The binder covers a patch of the Bifidobacterium DUF3800 domain-containing protein where hydrophobic side chains on strands lie beside a helix bearing a tyrosine. Acidic residues and exposed backbone add polar partners. All structures and binding changes described here are computed predictions, not experimental observations.

Target sequence: MSATVAWGDESIRHKGLARPMYLMCACIIDDVPAANQSMRTILPEHSKKLHWRDLTNRRKRQSIDFIQQIGPLSIVIAAEESSVHKDERARRKCLERLLPVLESYEISTLVLESRTLPQDQRDLEHLAQMRTRHLVRTIRMDHIRGSAEPCLWIPDQVLGAYGDTKTGKLDFSEFLRENVLDEIIAC

Starting minibinder, 69 residues: MRRSEKFRLFFTVRRGIRNGDFSPLAEVLRDEEIRRDVYRRLVKDYARTGKITFRSLDRAVFVALMAAD

Co-folded model of the target and the binder:
């Protein structure tokens, strides 16, 4: 079977909402080379990767237009945090929901942007624990550099649009309703 | 069918289901292999969870379309 990779990212929103939120997104893309090529065309001059917080509102709208044309299948898990000091717990809760969902779509691998080596190792140890608990069976996680793969920029932008819509900063509600499956969980 | 056509068809079906228009889904299910695959997946989900939800159907359609020749 072809095309079994999902591209993921996280976003932390401690302000602007009724409760702090930890967000994770995974995107399934039908044509990775074409998506990479498309995302490179909107990369600002002198930037190594596209990152939502670095964009003007005009560029944010442009990036969502490009992503809509690419047409990824996007899944967002949004964890309501009890405090801003529990991001690691929220991430684990998000992954415990996201990975079984991806596996049910027969995705073999979630690819995430690398963080620190210890953080990436904690993700892998957590996946091993989830397998022991029978939450997942076969799905893997890989960590790669964000500048190496433009498809990793897509979940960053989806999360940016999701968070900005939730706070009322911008309105991407039509894009989100038509293209994103989200789930809010308590952490 | 090409992968890009499968993706486009999947989103047409999803949009239909969300809007109460099941004719795109019915057209996809005219293919016997796809229909059997979707049914098998829905029955499996039901046996495991006791529910068939929008997400159950969404997953079953996606995986069956992507697996089709």
């Amino acid at each position: 079977m072809s095309a079994t990779v999902a591209w993921g990212d996280e976003s932390i929103r401690h302000k602007g909402l009724a409760r702090p939120m930890y967000l994770m997104c995974a995107c399934i893309i039908d044509d990775v080379p074409a998506a990479n090529q498309s995302m490179r065309t909107i990369l600002p001059e002198h930037s190594k990767k596209l990152h939502w917080r670095d964009l003007t509102n005009r560029r944010k709208r442009q990036s969502i237009d490009f992503i809509q044309q690419i047409g990824p299948l996007s899944i967002v898990i949004a964890a309501e945090e009890s405090s801003v000091h529990k991001d690691e717990r929220a991430r684990r809760k998000c992954l415990e929901r996201l990975l079984p969902v991806l596996e049910s779509y027969e995705i073999s691998t979630l690819v995430l942007e690398s963080r620190t080596l210890p953080q990436d190792q904690r993700d892998l140890e957590h996946l091993a624990q989830m397998r022991t608990r029978h939450l997942v069976r076969t799905i893997r996680m890989d960590h790669i550099r964000g500048s190496a793969e433009p498809c990793l920029w897509i979940p960053d932008q989806v999360l940016g649009a999701y968070g900005d819509t939730k706070t009322g900063k911008l309105d991407f509600s039509e894009f989100l309703r038509e293209n994103v499956l989200d789930e809010i969980i308590a952490c | 069918m090409r992968r890009s056509e499968k993706f486009r068809l999947f989103f047409t079906v999803r949009r239909g289901i969300r809007n109460g228009d099941f004719s795109p889904l019915a057209e996809v299910l005219r293919d016997e292999e796809i229909r059997r695959d979707v049914y098998r997946r829905l029955v499996k989900d039901y046996a495991r969870t006791g529910k068939i939800t929008f997400r159950s159907l969404d997953r079953a359609v996606f995986v069956a379309l992507m697996a089709a020749d």

The binder's first helix lays F7, F10 and F11 across target I28, D30, P72 and L73. Its fourth helix gathers D58, R59, F62 and V63 around target Y105. Each variant is made from the best design so far and compared with it.

Problem: What does R41Q+F54Y do, in the third and fourth helices?

Solution: It is predicted to destabilize the complex greatly. R41 forms a salt bridge with target E106, which neutral glutamine cannot keep, and F54 grazes target L181. The variant has no reliable pose, so the blame cannot be divided.

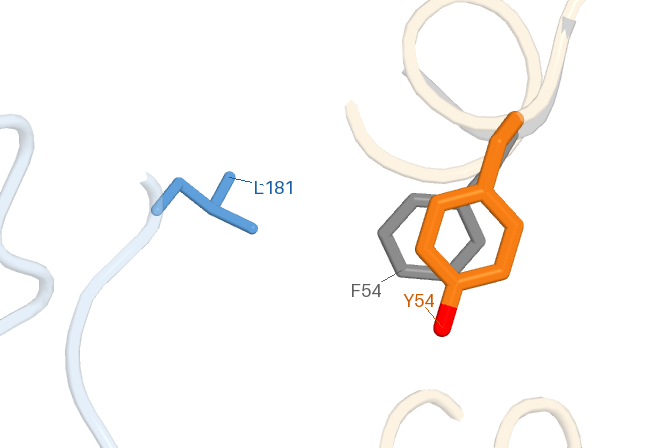
F54Y near target L181, overlaid on the earlier pose, with the old side chain gray, the new one orange and target residues blue. Each close-up shows one of several predicted models, with close polar atoms joined by dashes; some don't hold up in repeat predictions, and the text doesn't count them.

Problem: How does F7M+V63L fare, with both positions staying hydrophobic?

Solution: It ranks lower. Originally F7 rests against target I28 and D30, and V63 against target Y105 and E106. Shape may matter as well as hydrophobicity, though the new contacts are uncertain.

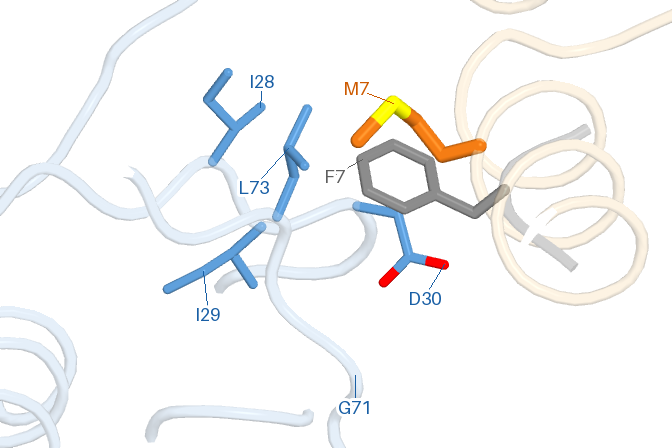
F7M amid target I28, D30 and L73.

Problem: What about F7M+F11Y, both in the first helix?

Solution: Predicted binding is weaker. Position 7 loses its ring, while the ring that lay against target P72 and L73 gains a hydroxyl. With no dependable placement, neither change can be singled out.

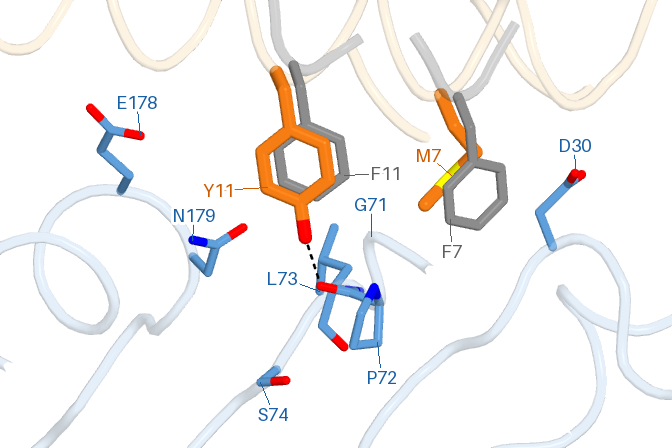
F7M+F11Y with target D30, P72 and L73.

Problem: Where does V63H+A67V, in the fourth helix, rank?

Solution: Far lower, and without a settled pose. Histidine may be too bulky or polar for valine's place against target Y105 and E106. A67 has no consistent target contact, but enlarging it could also contribute.

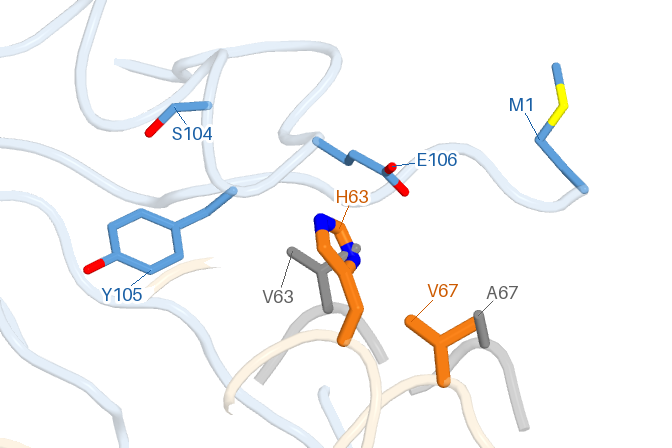
V63H+A67V near target M1, Y105 and E106.

Problem: What follows from R3S+F62I?

Solution: The variant comes out behind in the prediction. R3 hydrogen-bonds to the backbone of target I29 and D30, whereas S3 meets target E106 in a shifted pose. I62 keeps phenylalanine's contact with target L73 but loses target Y105. The hydrogen bonds from R18 to target R177 and from D58 to target Y105 also vanish, suggesting that one or both original residues hold the binder in register.

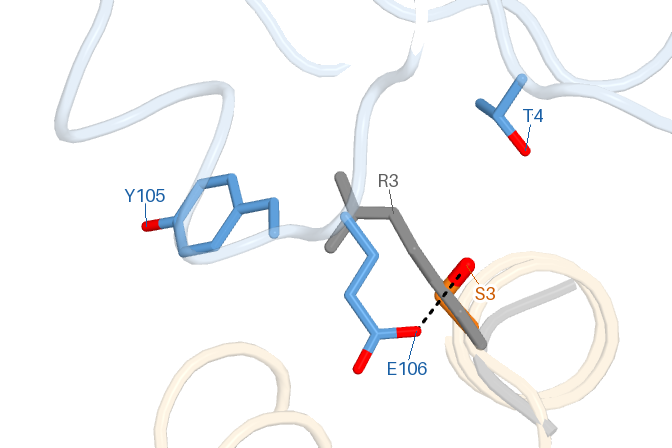
R3S near target T4 and E106, with the old binder overlaid on the new pose.

Problem: How does R14Y alone affect the first helix's hold?

Solution: Predicted binding is much weaker. R14 lies against target L181, and a rigid ring may fit poorly where a flexible chain does. The tyrosine cannot be placed with confidence.

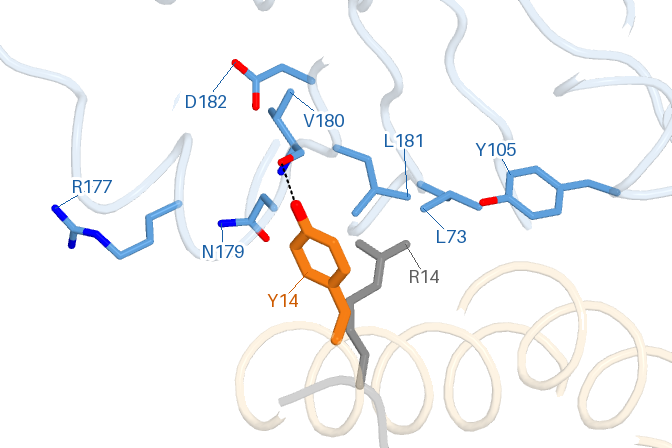
R14Y with target R177, V180 and L181.

Problem: Does A67N, near the binder's end, make a difference?

Solution: It ranks far worse. Alanine has no lasting target contact to lose, and the variant yields no trustworthy pose, so contacts do not explain this result.

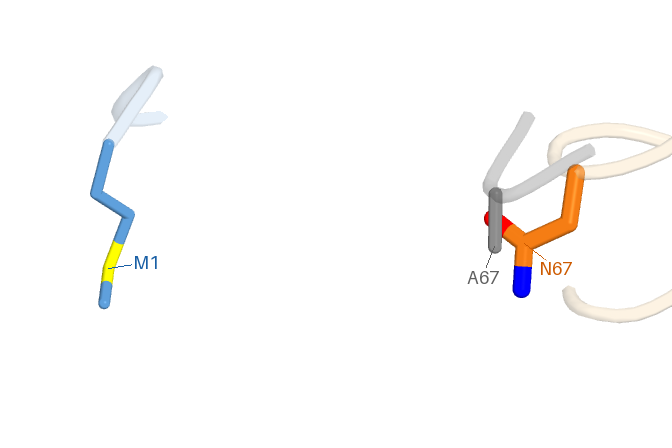
A67N beside target M1.

Problem: What happens with F11K+I17V in the first helix?

Solution: It is predicted to stabilize the complex greatly, and both changes carry forward. K11 gives up phenylalanine's contact with target P72, keeps target L73, and hydrogen-bonds to the backbone of target G71. Lysine plausibly suits this spot because its carbon chain can pack while its amine reaches a carbonyl. Elsewhere, F7 gains target L73 and F54 settles onto target L181. Position 17 makes no steady contact before or after, but an indirect contribution remains possible.

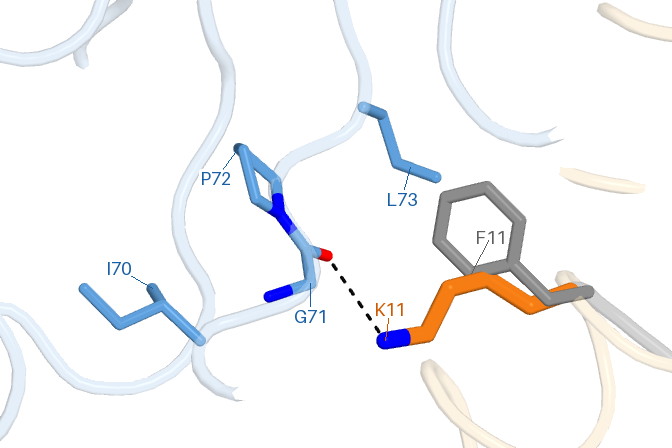
F11K with target G71, P72 and L73.

Problem: How does F54L+D58G compare with this new best design?

Solution: It comes out far behind in the prediction. L54 loses the contact with target L181, and G58 loses both the hydrogen bond and the packing with target Y105. Glycine may also loosen the helix. New hydrogen bonds from K11 and R14 to the target backbone apparently fail to compensate.

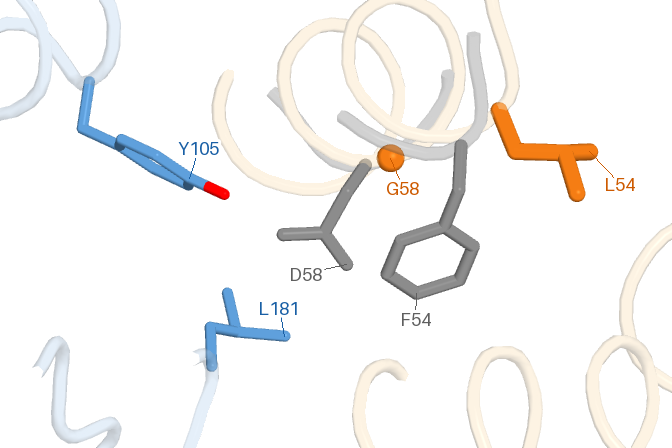
F54L+D58G with target Y105 and L181.

Problem: What does F54I do by itself?

Solution: It ranks much lower. Isoleucine does not maintain the contact with target L181, although R55 gains a hydrogen bond to the backbone of target D182. This isolated change suggests that the phenyl ring's reach or flat face matters.

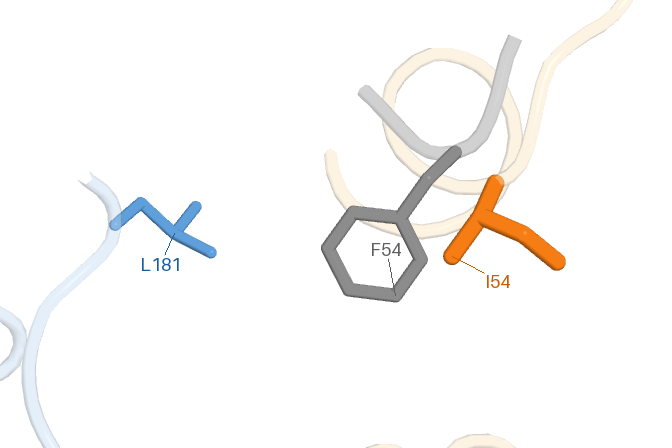
F54I beside target L181.

Problem: And R55V, at the next position?

Solution: Predicted binding is about the same, and the change is not kept. R55 forms a salt bridge with target E183 and touches target V101, but sits near the like charge of target R97. Valine only brushes target Y105, while R59 gains a hydrogen bond to target S104. Lost attraction and relieved repulsion may roughly cancel.

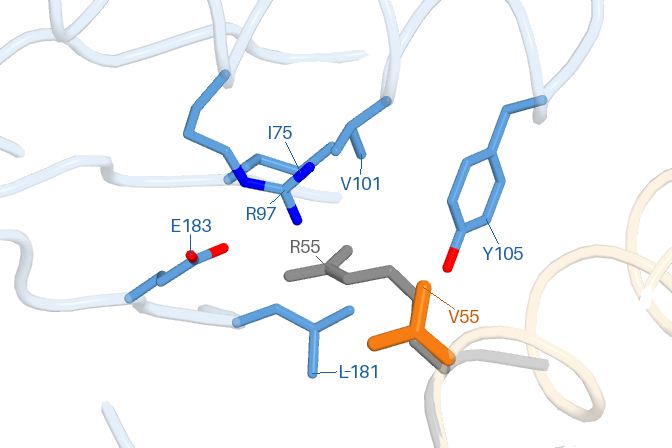
R55V among target R97, V101, Y105 and E183.

Problem: What is the effect of K11Y+F54L?

Solution: The pair is predicted to destabilize the complex sharply. It removes the lysine that bonds to target G71 and the ring that covers target L181. Either loss could matter, and the new arrangement is unresolved.

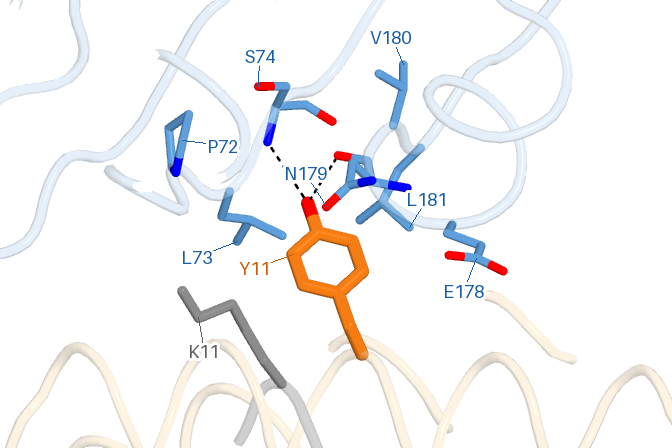
K11Y with target P72, L73 and N179.

Problem: How does F10L fare in the first helix?

Solution: It ranks worse. Leucine meets target L73 just as phenylalanine does, and contacts appear elsewhere, including a salt bridge from R3 to target D30. The contacts therefore leave the decline unexplained.

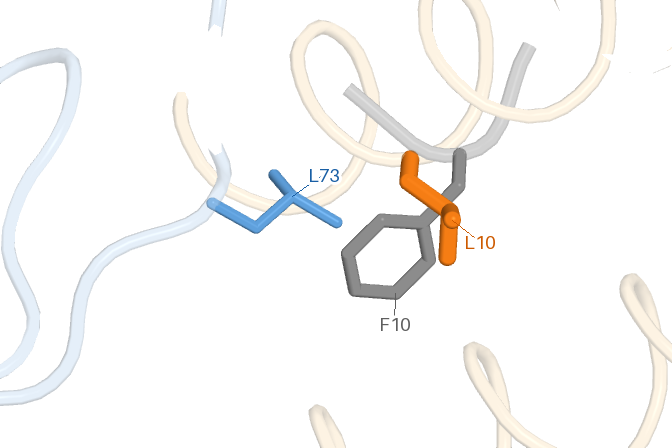
F10L beside target L73.

Problem: What does R41H do in the third helix?

Solution: Predicted binding is weaker. The salt bridge with target E106 gives way to a glancing touch, probably because histidine is shorter and mostly uncharged. R59 gains a hydrogen bond to target S104, seemingly too little to offset this.

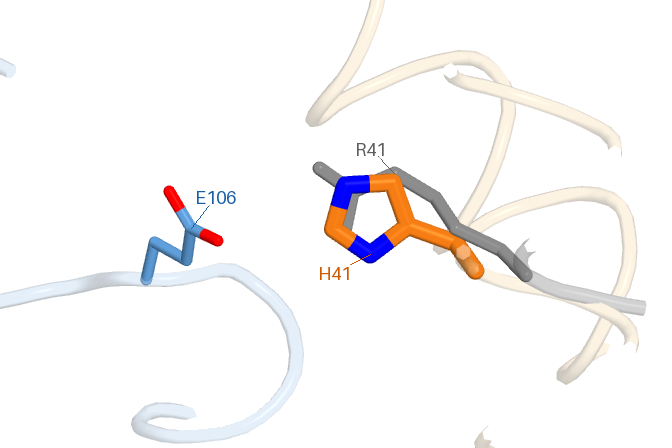
R41H beside target E106.

Problem: Where do the tyrosines of F7Y+D58Y leave the design?

Solution: Behind in the prediction, and in a different pose. Position 7 moves from target I28, I29, D30 and L73 to target V101 and S104. Y58 merely skims target Y105, losing aspartate's hydrogen bond. Added bulk at either position could drive the rearrangement.

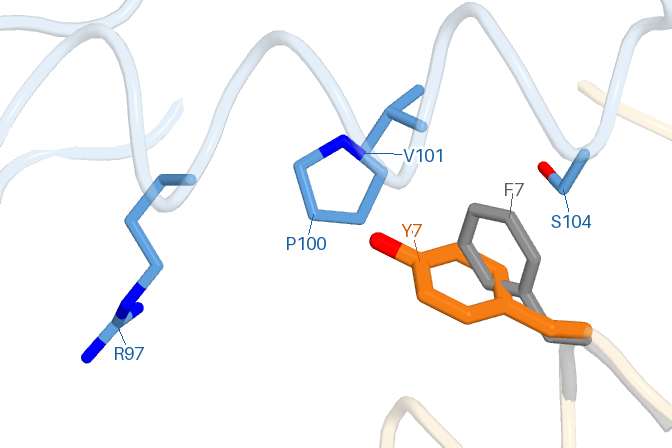
F7Y near target V101 and S104, with the old binder overlaid on the new pose.

Problem: What comes of A67S?

Solution: It ranks higher and is kept. Where alanine has no steady partner, serine lightly touches target M1 and E106. R3 trades packing against target D30 for a salt bridge, R59 gains a hydrogen bond to target S104, and F7 loses target I29. The benefit may thus be partly indirect. Since asparagine fares badly here, albeit in the starting design, polarity alone seems insufficient and small size may matter.

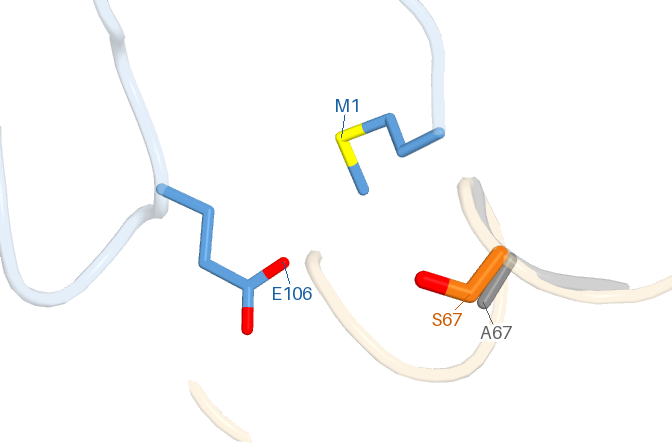
A67S with target M1 and E106.

The best design overall is F11K+I17V+A67S, which ranks far above the start and has a confidently predicted interface.

Final sequence: MRRSEKFRLFKTVRRGVRNGDFSPLAEVLRDEEIRRDVYRRLVKDYARTGKITFRSLDRAVFVALMSAD

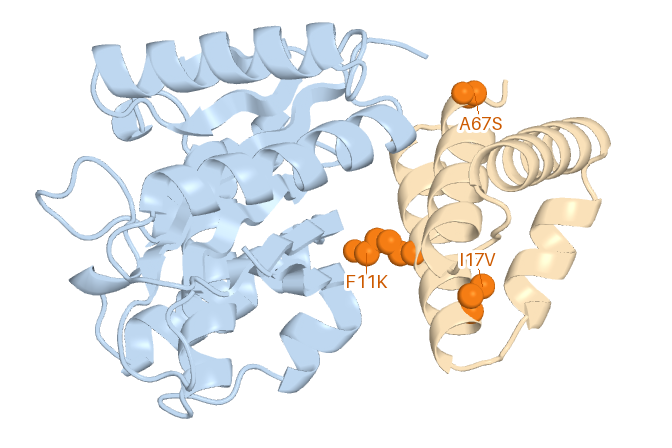
The final complex, with the target pale blue, the binder pale orange and the side chains of F11K+I17V+A67S as orange spheres.

For this target, the predictions favor phenylalanines over the hydrophobic strands: F10 on target L73 and F54 on target L181, each supported by a single change. Paired changes give less direct support to F7 on target I28 and L73, and to F62, V63 and the hydrogen-bonding D58 around target Y105.

Around that core, they favor long, positively charged side chains: R3 at target D30, K11 at the backbone of target G71, R14 along target L181 and R41 at target E106. Binder position 67 does best with a small serine, while position 55 tolerates valine. The predictions argue against trading the core rings for branched aliphatic side chains, replacing R14 or R41 with the ring-bearing residues tried, or putting asparagine at position 67.